The target is inosine-5'-monophosphate dehydrogenase from Alphaproteobacteria.

Target sequence: MLIRDILKKKGNKTITTSKETKIVDIAHILAKENIGAIVILEKEKVIGILSERDVVRGFIQKKSVRNTEVQELMTKNVFTCGLEDNNEDLLTLMVTKHFRHLPVIDKGKLVGVVSIGDLVKDRTKRLKKEIDQLKSYVTKSY

Starting minibinder: SSGVEYDMEAIQAMSKEEYYEFISNMSDEELKNLYQQGGEYYEESNPRLSTYYYILAILYAEEAEVPELESKLKEAYAKYEAQLDEEVGIANQ

Computed backbone of the complex, before any changes:
Amino acid sequence: MLIRDILKKKGNKTITTSKETKIVDIAHILAKENIGAIVILEKEKVIGILSERDVVRGFIQKKSVRNTEVQELMTKNVFTCGLEDNNEDLLTLMVTKHFRHLPVIDKGKLVGVVSIGDLVKDRTKRLKKEIDQLKSYVTKSY
Amino acid sequence: SSGVEYDMEAIQAMSKEEYYEFISNMSDEELKNLYQQGGEYYEESNPRLSTYYYILAILYAEEAEVPELESKLKEAYAKYEAQLDEEVGIANQ
Repeated sequence: MLIRDILKKKGNKTITTSKETKIVDIAHILAKENIGAIVILEKEKVIGILSERDVVRGFIQKKSVRNTEVQELMTKNVFTCGLEDNNEDLLTLMVTKHFRHLPVIDKGKLVGVVSIGDLVKDRTKRLKKEIDQLKSYVTKSY
Repeated sequence: SSGVEYDMEAIQAMSKEEYYEFISNMSDEELKNLYQQGGEYYEESNPRLSTYYYILAILYAEEAEVPELESKLKEAYAKYEAQLDEEVGIANQ
């Protein structure tokens, strides 16, 4: 399954922000949109990603988080993927590199975000269809 | 503790514009109470959203209120992290 197909099912809407945005504003966005991550852009380029884990870590480690900017807490070494990338390869990458969200880039532009949950859901749905096909084949033989 | 009880489903269903207008007229104390109620409301049904609401509650809380809210945040996040760990375990198969 290609990432293009997963985004088509999930939708391409991606919430983004700038590196100077205050964490309080990010918390409002995350809660209102009920999303797991927000992508940080600078001049249309992905420069970071901020997840709930990054925000929680900020609260544990910093005494004054309200005036903290996104760039202080964001993950800067962002792995990205393309529309033609394979689901299984990206699942392996996410597990081995310990990240849960992956910006999707097409022709130098952010076109979406996929989570490990999105890819797992797709794999599970595909495996269930294969099992159901096998069950149908076996029962029809009798 | 103010006695105002918020309808968290109605608030979550607001448009972005309605939501920001709604909260723009609230004091820090009112916002803290709203978000603490949101954190409690979603603890079982949506631990990610509960986590975000407890973060917001802390951001608007007085210093004396923070230790209790941090304890609630850690509990909500632990539930959410357990869900994420299950997803990682499935992905690693």

All structures described here, and all judgments of whether a change helped binding, were computed rather than measured.

## Variant 1: position 60

Changing the binder's Tyr60 to Met was predicted to be very unfavorable to binding. In the fourth helix, the tyrosine had rested against the target's Val24, His28 and Arg66 and hydrogen-bonded to His28. Methionine offers neither a flat ring nor a hydroxyl, which may explain the loss, but this variant could not be placed reliably on the target. The starting design was kept.

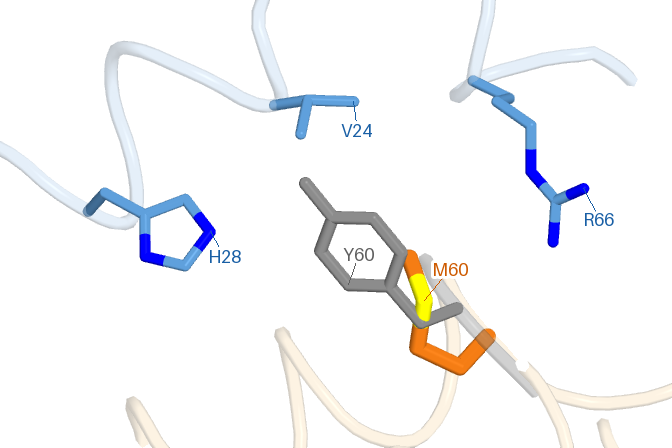
Tyr60 to Met beside the target's Val24, His28 and Arg66, with the old side chain gray, the new one orange and target residues blue. Throughout, dashed lines are the polar contacts of just the one model drawn; a bond that most other predictions lack is treated as absent in the text.

## Variant 2: position 85

Asp85 to Glu, in the binder's fifth helix, left predicted binding about unchanged. The aspartate had only grazed the target's Arg100, and the longer glutamate found no lasting partner. The binder's Asn92 also lost contact with the target's Val95, apparently at little cost. The change was not retained.

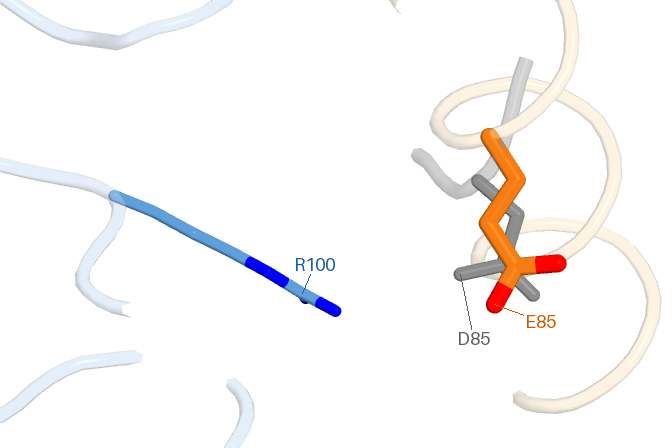
Asp85 to Glu, with the target's Arg100.

## Variant 3: positions 91 and 92

With Ala91 to Gly and Asn92 to His, near the binder's C-terminus, modelled binding was far weaker than for the starting design. Ala91 had touched the target's Ile116 and made a backbone hydrogen bond to Arg123, whereas glycine held no stable contact. His92 traded the asparagine's packing on the target's Val95 for a hydrogen bond to Arg53. Glycine may have loosened the helix end, but the two effects cannot be separated. Both changes were dropped.

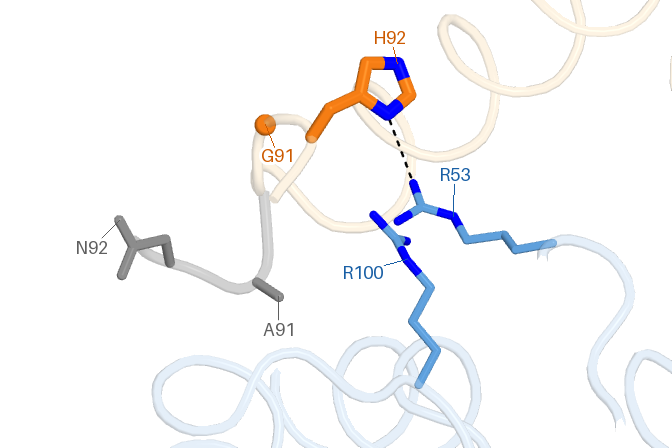
Ala91 to Gly and Asn92 to His, with the old binder laid onto the new pose and the target's Arg53 and Arg100 drawn.

## Variant 4: position 84

Leu84 to Gln appeared highly unfavorable to predicted binding, and was discarded. This fifth-helix leucine had packed against the target's Arg100, while glutamine hardly reached it. Arginine has a hydrocarbon stem beneath its charged tip, and leucine probably covers such a surface better than an amide can. As in the previous variant, the binder's Arg48 also shifted from the backbone of the target's Asn34 toward Leu30, Ile35 and Glu52, so the disturbance was more than local.

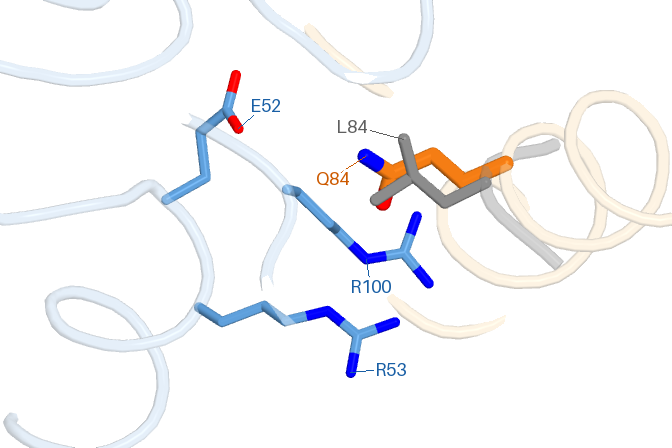
Leu84 to Gln, with the target's Glu52, Arg53 and Arg100.

## Variant 5: position 48

Arg48 to Leu was predicted to give a better binder than the starting design. From the fourth helix, the arginine had lain along the target's Asn34–Gly36 loop, hydrogen-bonding to Asn34. Leucine gave that up and packed against the target's Glu52 instead. In the binder's fifth helix, Tyr77 gained packing on Glu52 and a hydrogen bond to the target's Arg100, and Lys74 reached the target's Ile60.

Removing a long, charged side chain that is costly to strip of water may have let the helices settle more comfortably. This became the best design so far.

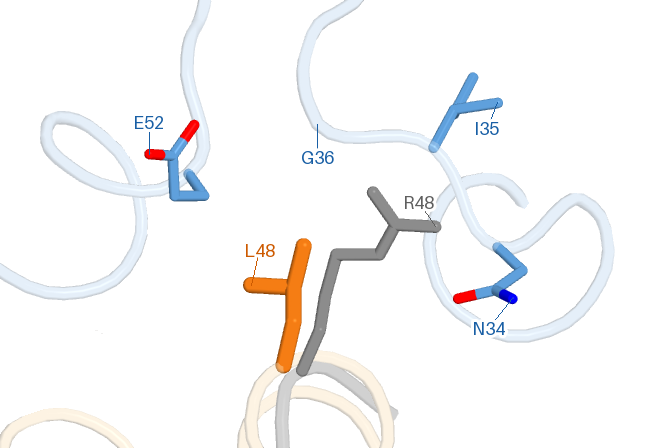
Arg48 to Leu, with the target's Asn34, Ile35, Gly36 and Glu52.

## Variant 6: positions 73 and 77

For Leu73 to Phe with Tyr77 to Ile, both in the fifth helix, computed binding was much weaker than for the best design so far. Leu73 had just brushed the target's Phe59, and the larger phenylalanine packed on Val56. Ile77 kept the tyrosine's contact with Val56 but lost those with the target's Glu52 and Arg100. A wholly nonpolar side chain may suit these charged neighbors poorly, although crowding by the new ring could also have contributed. Neither change was kept.

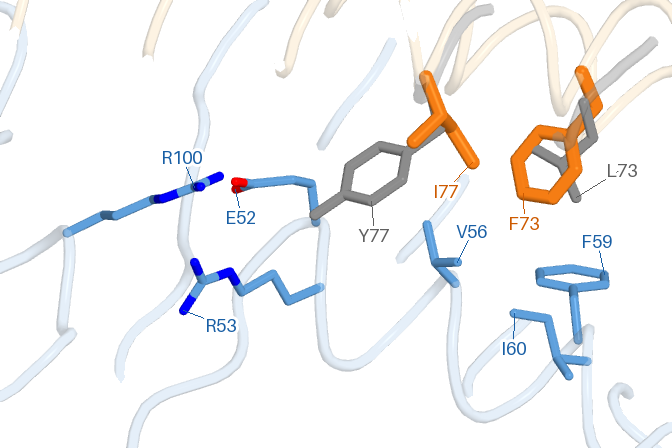
Tyr77 to Ile and Leu73 to Phe, with the target's Glu52, Arg53, Val56, Phe59, Ile60 and Arg100.

## Variant 7: positions 14 and 56

Met14 to Asn and Leu56 to Ala together were predicted to be strongly unfavorable, and were set aside. Position 14, in a binder loop, kept its backbone hydrogen bond to the target's Lys32. In the fourth helix, Leu56 had covered the target's Ala27 and His28, but alanine scarcely met Ala27, and the binder's Tyr19 lost its hydrogen bond to His28. A gap in the packing is the likelier explanation, though neither change was tested alone.

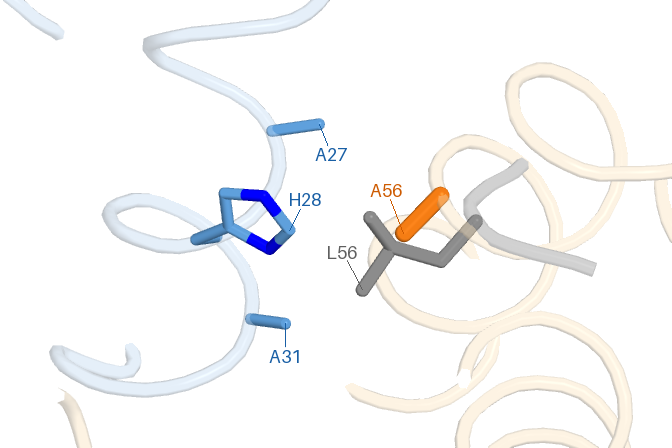
Leu56 to Ala, with the target's Ala27, His28 and Ala31.

## Variant 8: positions 12 and 81

Gln12 to Met with Glu81 to Gln was predicted to make a poorer binder than the best design so far. In the first helix, Gln12 had hydrogen-bonded to the backbone of the target's Ala31 and Lys32; methionine retained only the bond from its own backbone to Lys32. In the fifth helix, neutralizing Glu81 removed a salt bridge to the target's Arg100, and the binder's Tyr77 lost its hydrogen bond to that arginine too. Either site could have been responsible, and both changes were rejected.

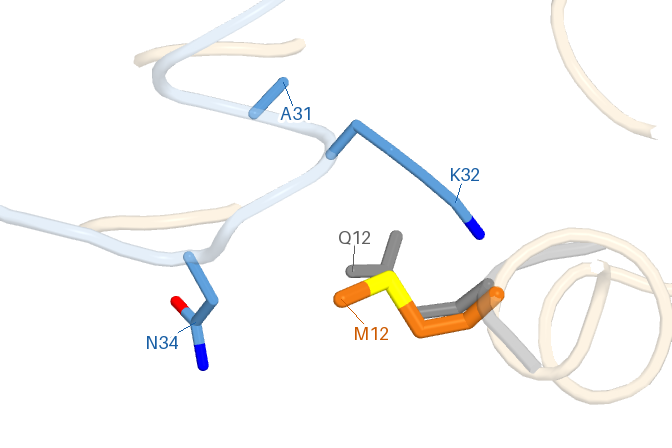
Gln12 to Met, with the target's Ala31, Lys32 and Asn34.

## Variant 9: positions 55 and 80

With Ile55 to Val and Tyr80 to His, modelled binding was about level with the best design so far, which stayed in place. The smaller valine still met the target's Phe59 from the fourth helix and also touched the target's Val55. In the fifth helix, His80 preserved the tyrosine's packing on the target's Glu52 and added a hydrogen bond to it. Both replacements seemed similar enough to do the same jobs.

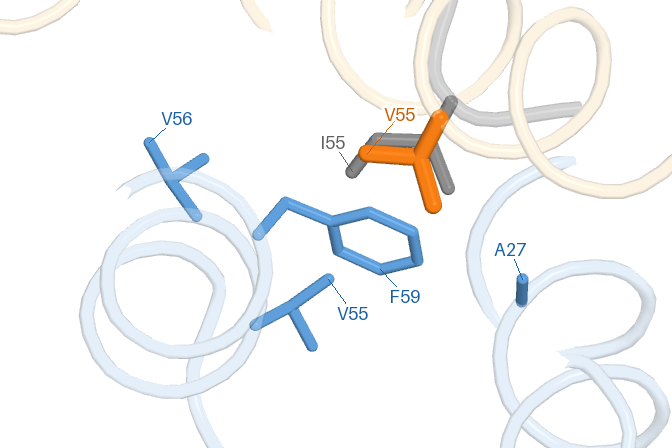
Ile55 to Val, with the target's Ala27, Val55, Val56 and Phe59.

## Variant 10: positions 77 and 80

Tyr77 to His with Tyr80 to His seemed to matter little for predicted binding. His77 stayed on the target's Val56 and hydrogen-bonded to Glu52 instead of Arg100, while His80 made only marginal contact with Glu52. The binder's Glu81 gained a salt bridge to the target's Arg53. Gains and losses presumably balanced, and the pair was not adopted.

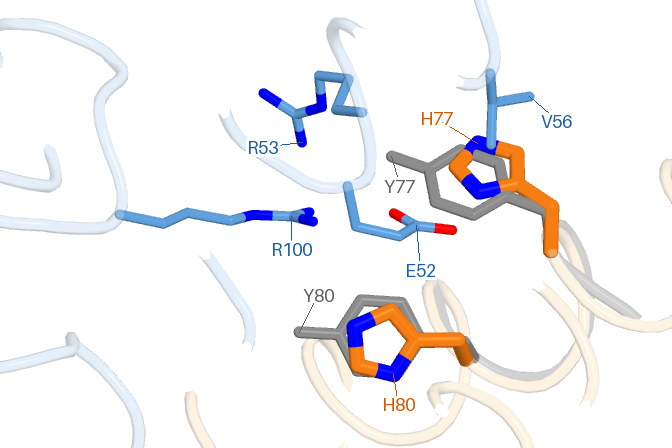
Tyr77 to His and Tyr80 to His, with the target's Glu52, Arg53, Val56 and Arg100.

## Variant 11: position 52

Tyr52 to His, in the fourth helix, was predicted to leave binding essentially as it was. Histidine kept the packing on the target's Leu30 and Ala31 and the hydrogen bond to the Ile35 backbone, but no longer packed on Ile35 or Glu52. The binder's Thr51 and Ile55 closed onto the target's Glu52, while its Tyr80 lost that contact. The smaller polar ring evidently covered the essentials, but the best design so far stood.

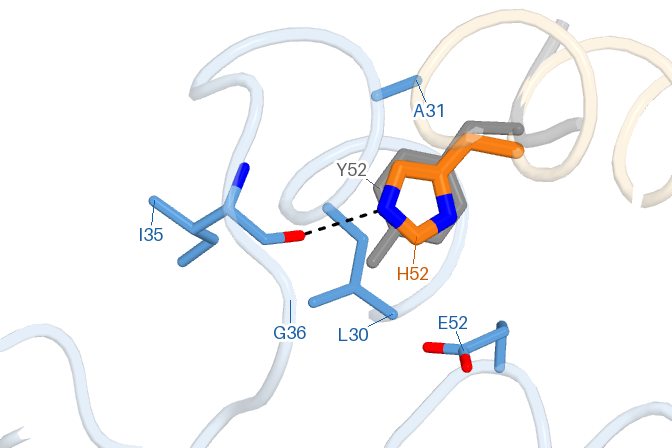
Tyr52 to His, with the target's Leu30, Ala31, Ile35, Gly36 and Glu52.

## Variant 12: position 77

For Tyr77 to His alone, computed binding was roughly equal to that of the best design so far. Histidine again touched the target's Val56 and hydrogen-bonded to Glu52, and the binder's Glu81 again paired with the target's Arg53. The tyrosine's hydrogen bond to Arg100 therefore looked replaceable. This variant was not taken forward.

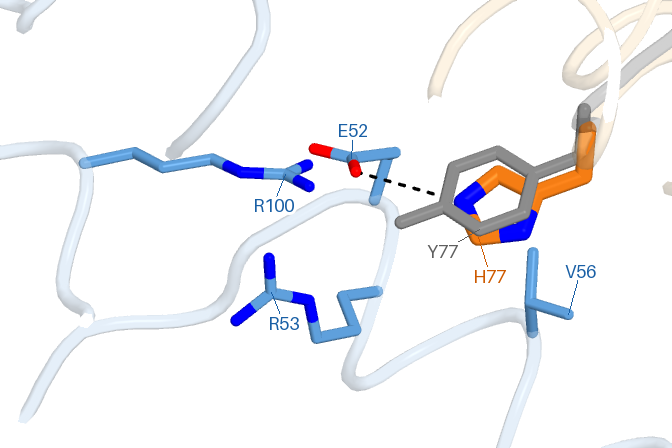
Tyr77 to His, with the target's Glu52, Arg53, Val56 and Arg100.

## Variant 13: positions 52 and 77

Combining Tyr52 to His with Tyr77 to His was predicted to favor binding, and this became the best design so far. His52 held the target's Leu30, Ala31 and Ile35 backbone as before. His77 both packed on and hydrogen-bonded to the target's Glu52, leaving Val56 to the binder's Leu73, while Thr51 and Ile55 also packed on that glutamate.

Neither histidine had helped alone. Both tyrosines had touched the target's Glu52, so shrinking them together may have allowed a closer fit around it. Most of these contacts had already appeared in the single variants, however, so they only partly explain the gain.

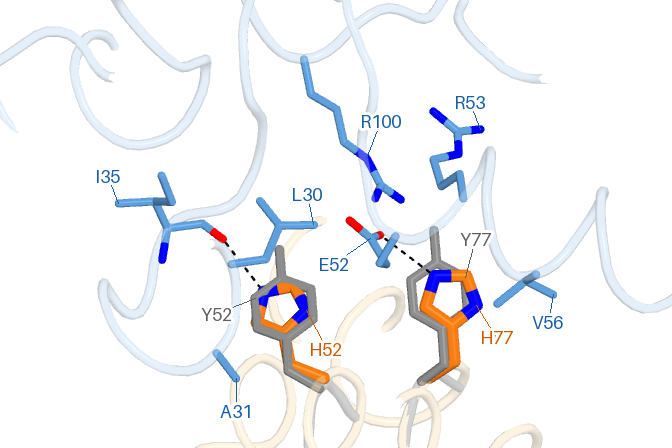
Tyr52 to His and Tyr77 to His, with the target's Leu30, Ala31, Ile35, Glu52, Arg53, Val56 and Arg100.

## Variant 14: position 59

Leu59 to Pro was predicted to bind less well than the best design so far, and was dropped. The leucine had spanned the target's Val24, Phe59, Val65 and Arg66, whereas proline reached only the first two. The binder's Tyr60 also slipped off Val24. Proline is short and cannot donate a helical backbone hydrogen bond, so it probably reduced packing and strained the fourth helix.

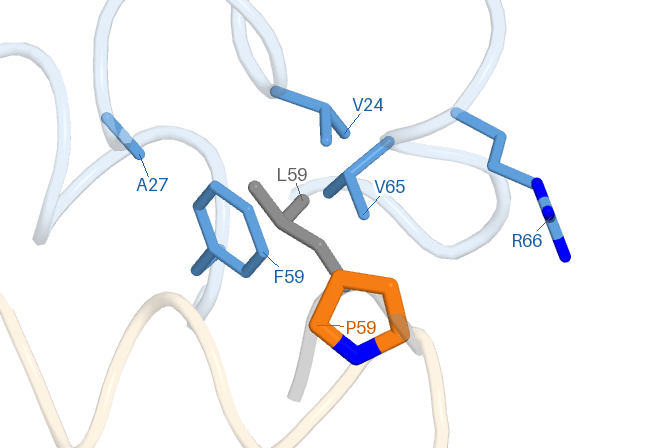
Leu59 to Pro, with the target's Val24, Ala27, Phe59, Val65 and Arg66.

## Variant 15: position 70

With Glu70 to Leu, in the fifth helix, expected binding stayed about level. Both side chains only skimmed the target's Phe59, so leucine was probably too distant to profit from that hydrophobic surface. The binder's Tyr35 lost its hydrogen bond to the target's His28 without evident penalty. Glu70 was kept.

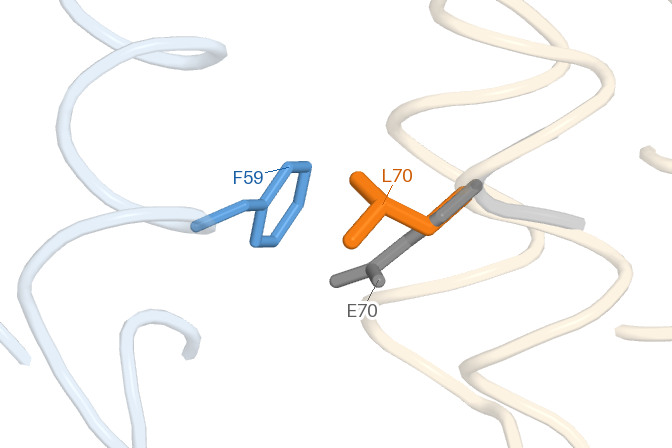
Glu70 to Leu, with the target's Phe59.

## Variant 16: position 12

Gln12 to Leu appeared inconsequential for predicted binding and was not adopted. Leucine lost the side-chain hydrogen bonds to the backbone of the target's Ala31 and Lys32, but the bond from its own backbone to Lys32 survived. The glutamine's amide thus seemed dispensable. That points toward Glu81 to Gln as the costly change in variant 8, although both the replacement and the surrounding design differed there.

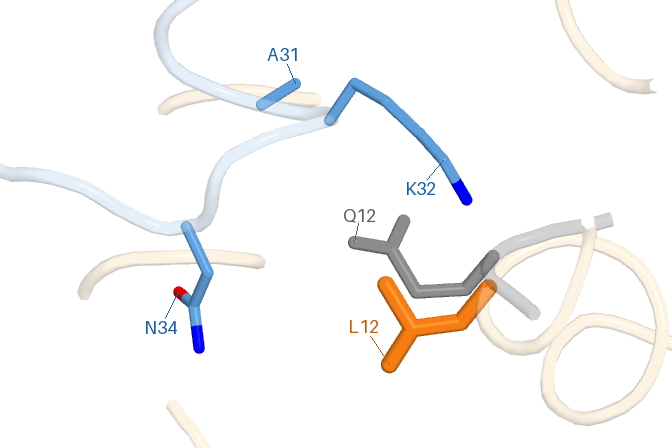
Gln12 to Leu, with the target's Ala31, Lys32 and Asn34.

## What the target wants

The best design overall was variant 13, carrying Arg48 to Leu, Tyr52 to His and Tyr77 to His. It was predicted to bind far better than the starting design, with a confidently modelled interface.

Final sequence: SSGVEYDMEAIQAMSKEEYYEFISNMSDEELKNLYQQGGEYYEESNPLLSTHYYILAILYAEEAEVPELESKLKEAHAKYEAQLDEEVGIANQ

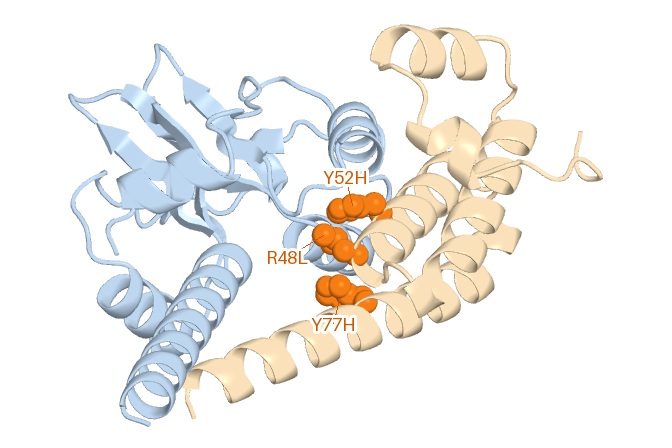
The final complex, with the target pale blue, the binder pale orange and side chains that differ from the start as orange spheres.

The predictions favor a hydrophobic face on the binder's fourth helix, with Ile55, Leu56, Ile58 and Leu59 covering the target surface formed by Val24, Ala27, His28, Val55 and Phe59. Beside them, binder position 60 appears to need a hydrogen-bonding ring against the target's His28. Around the target's Glu52, the favored arrangement is leucine rather than arginine at binder position 48, with histidines at both 52 and 77.

The target's Arg100 seems best served by a hydrophobic side chain at binder position 84 and probably an acid at 81, which also reaches the target's Arg53. At the edges, the binder's backbone holds the target's Lys32 through positions 11, 12 and 14, and Arg123 through Ala91. Binder positions 12, 70 and 85 tolerated a substitution without predicted gain.

The predictions argue against methionine at binder position 60, glutamine at 84 and proline at 59. Alanine at 56, isoleucine at 77, glutamine at 81 and glycine at 91 are also suspect, though each was tested only alongside another change.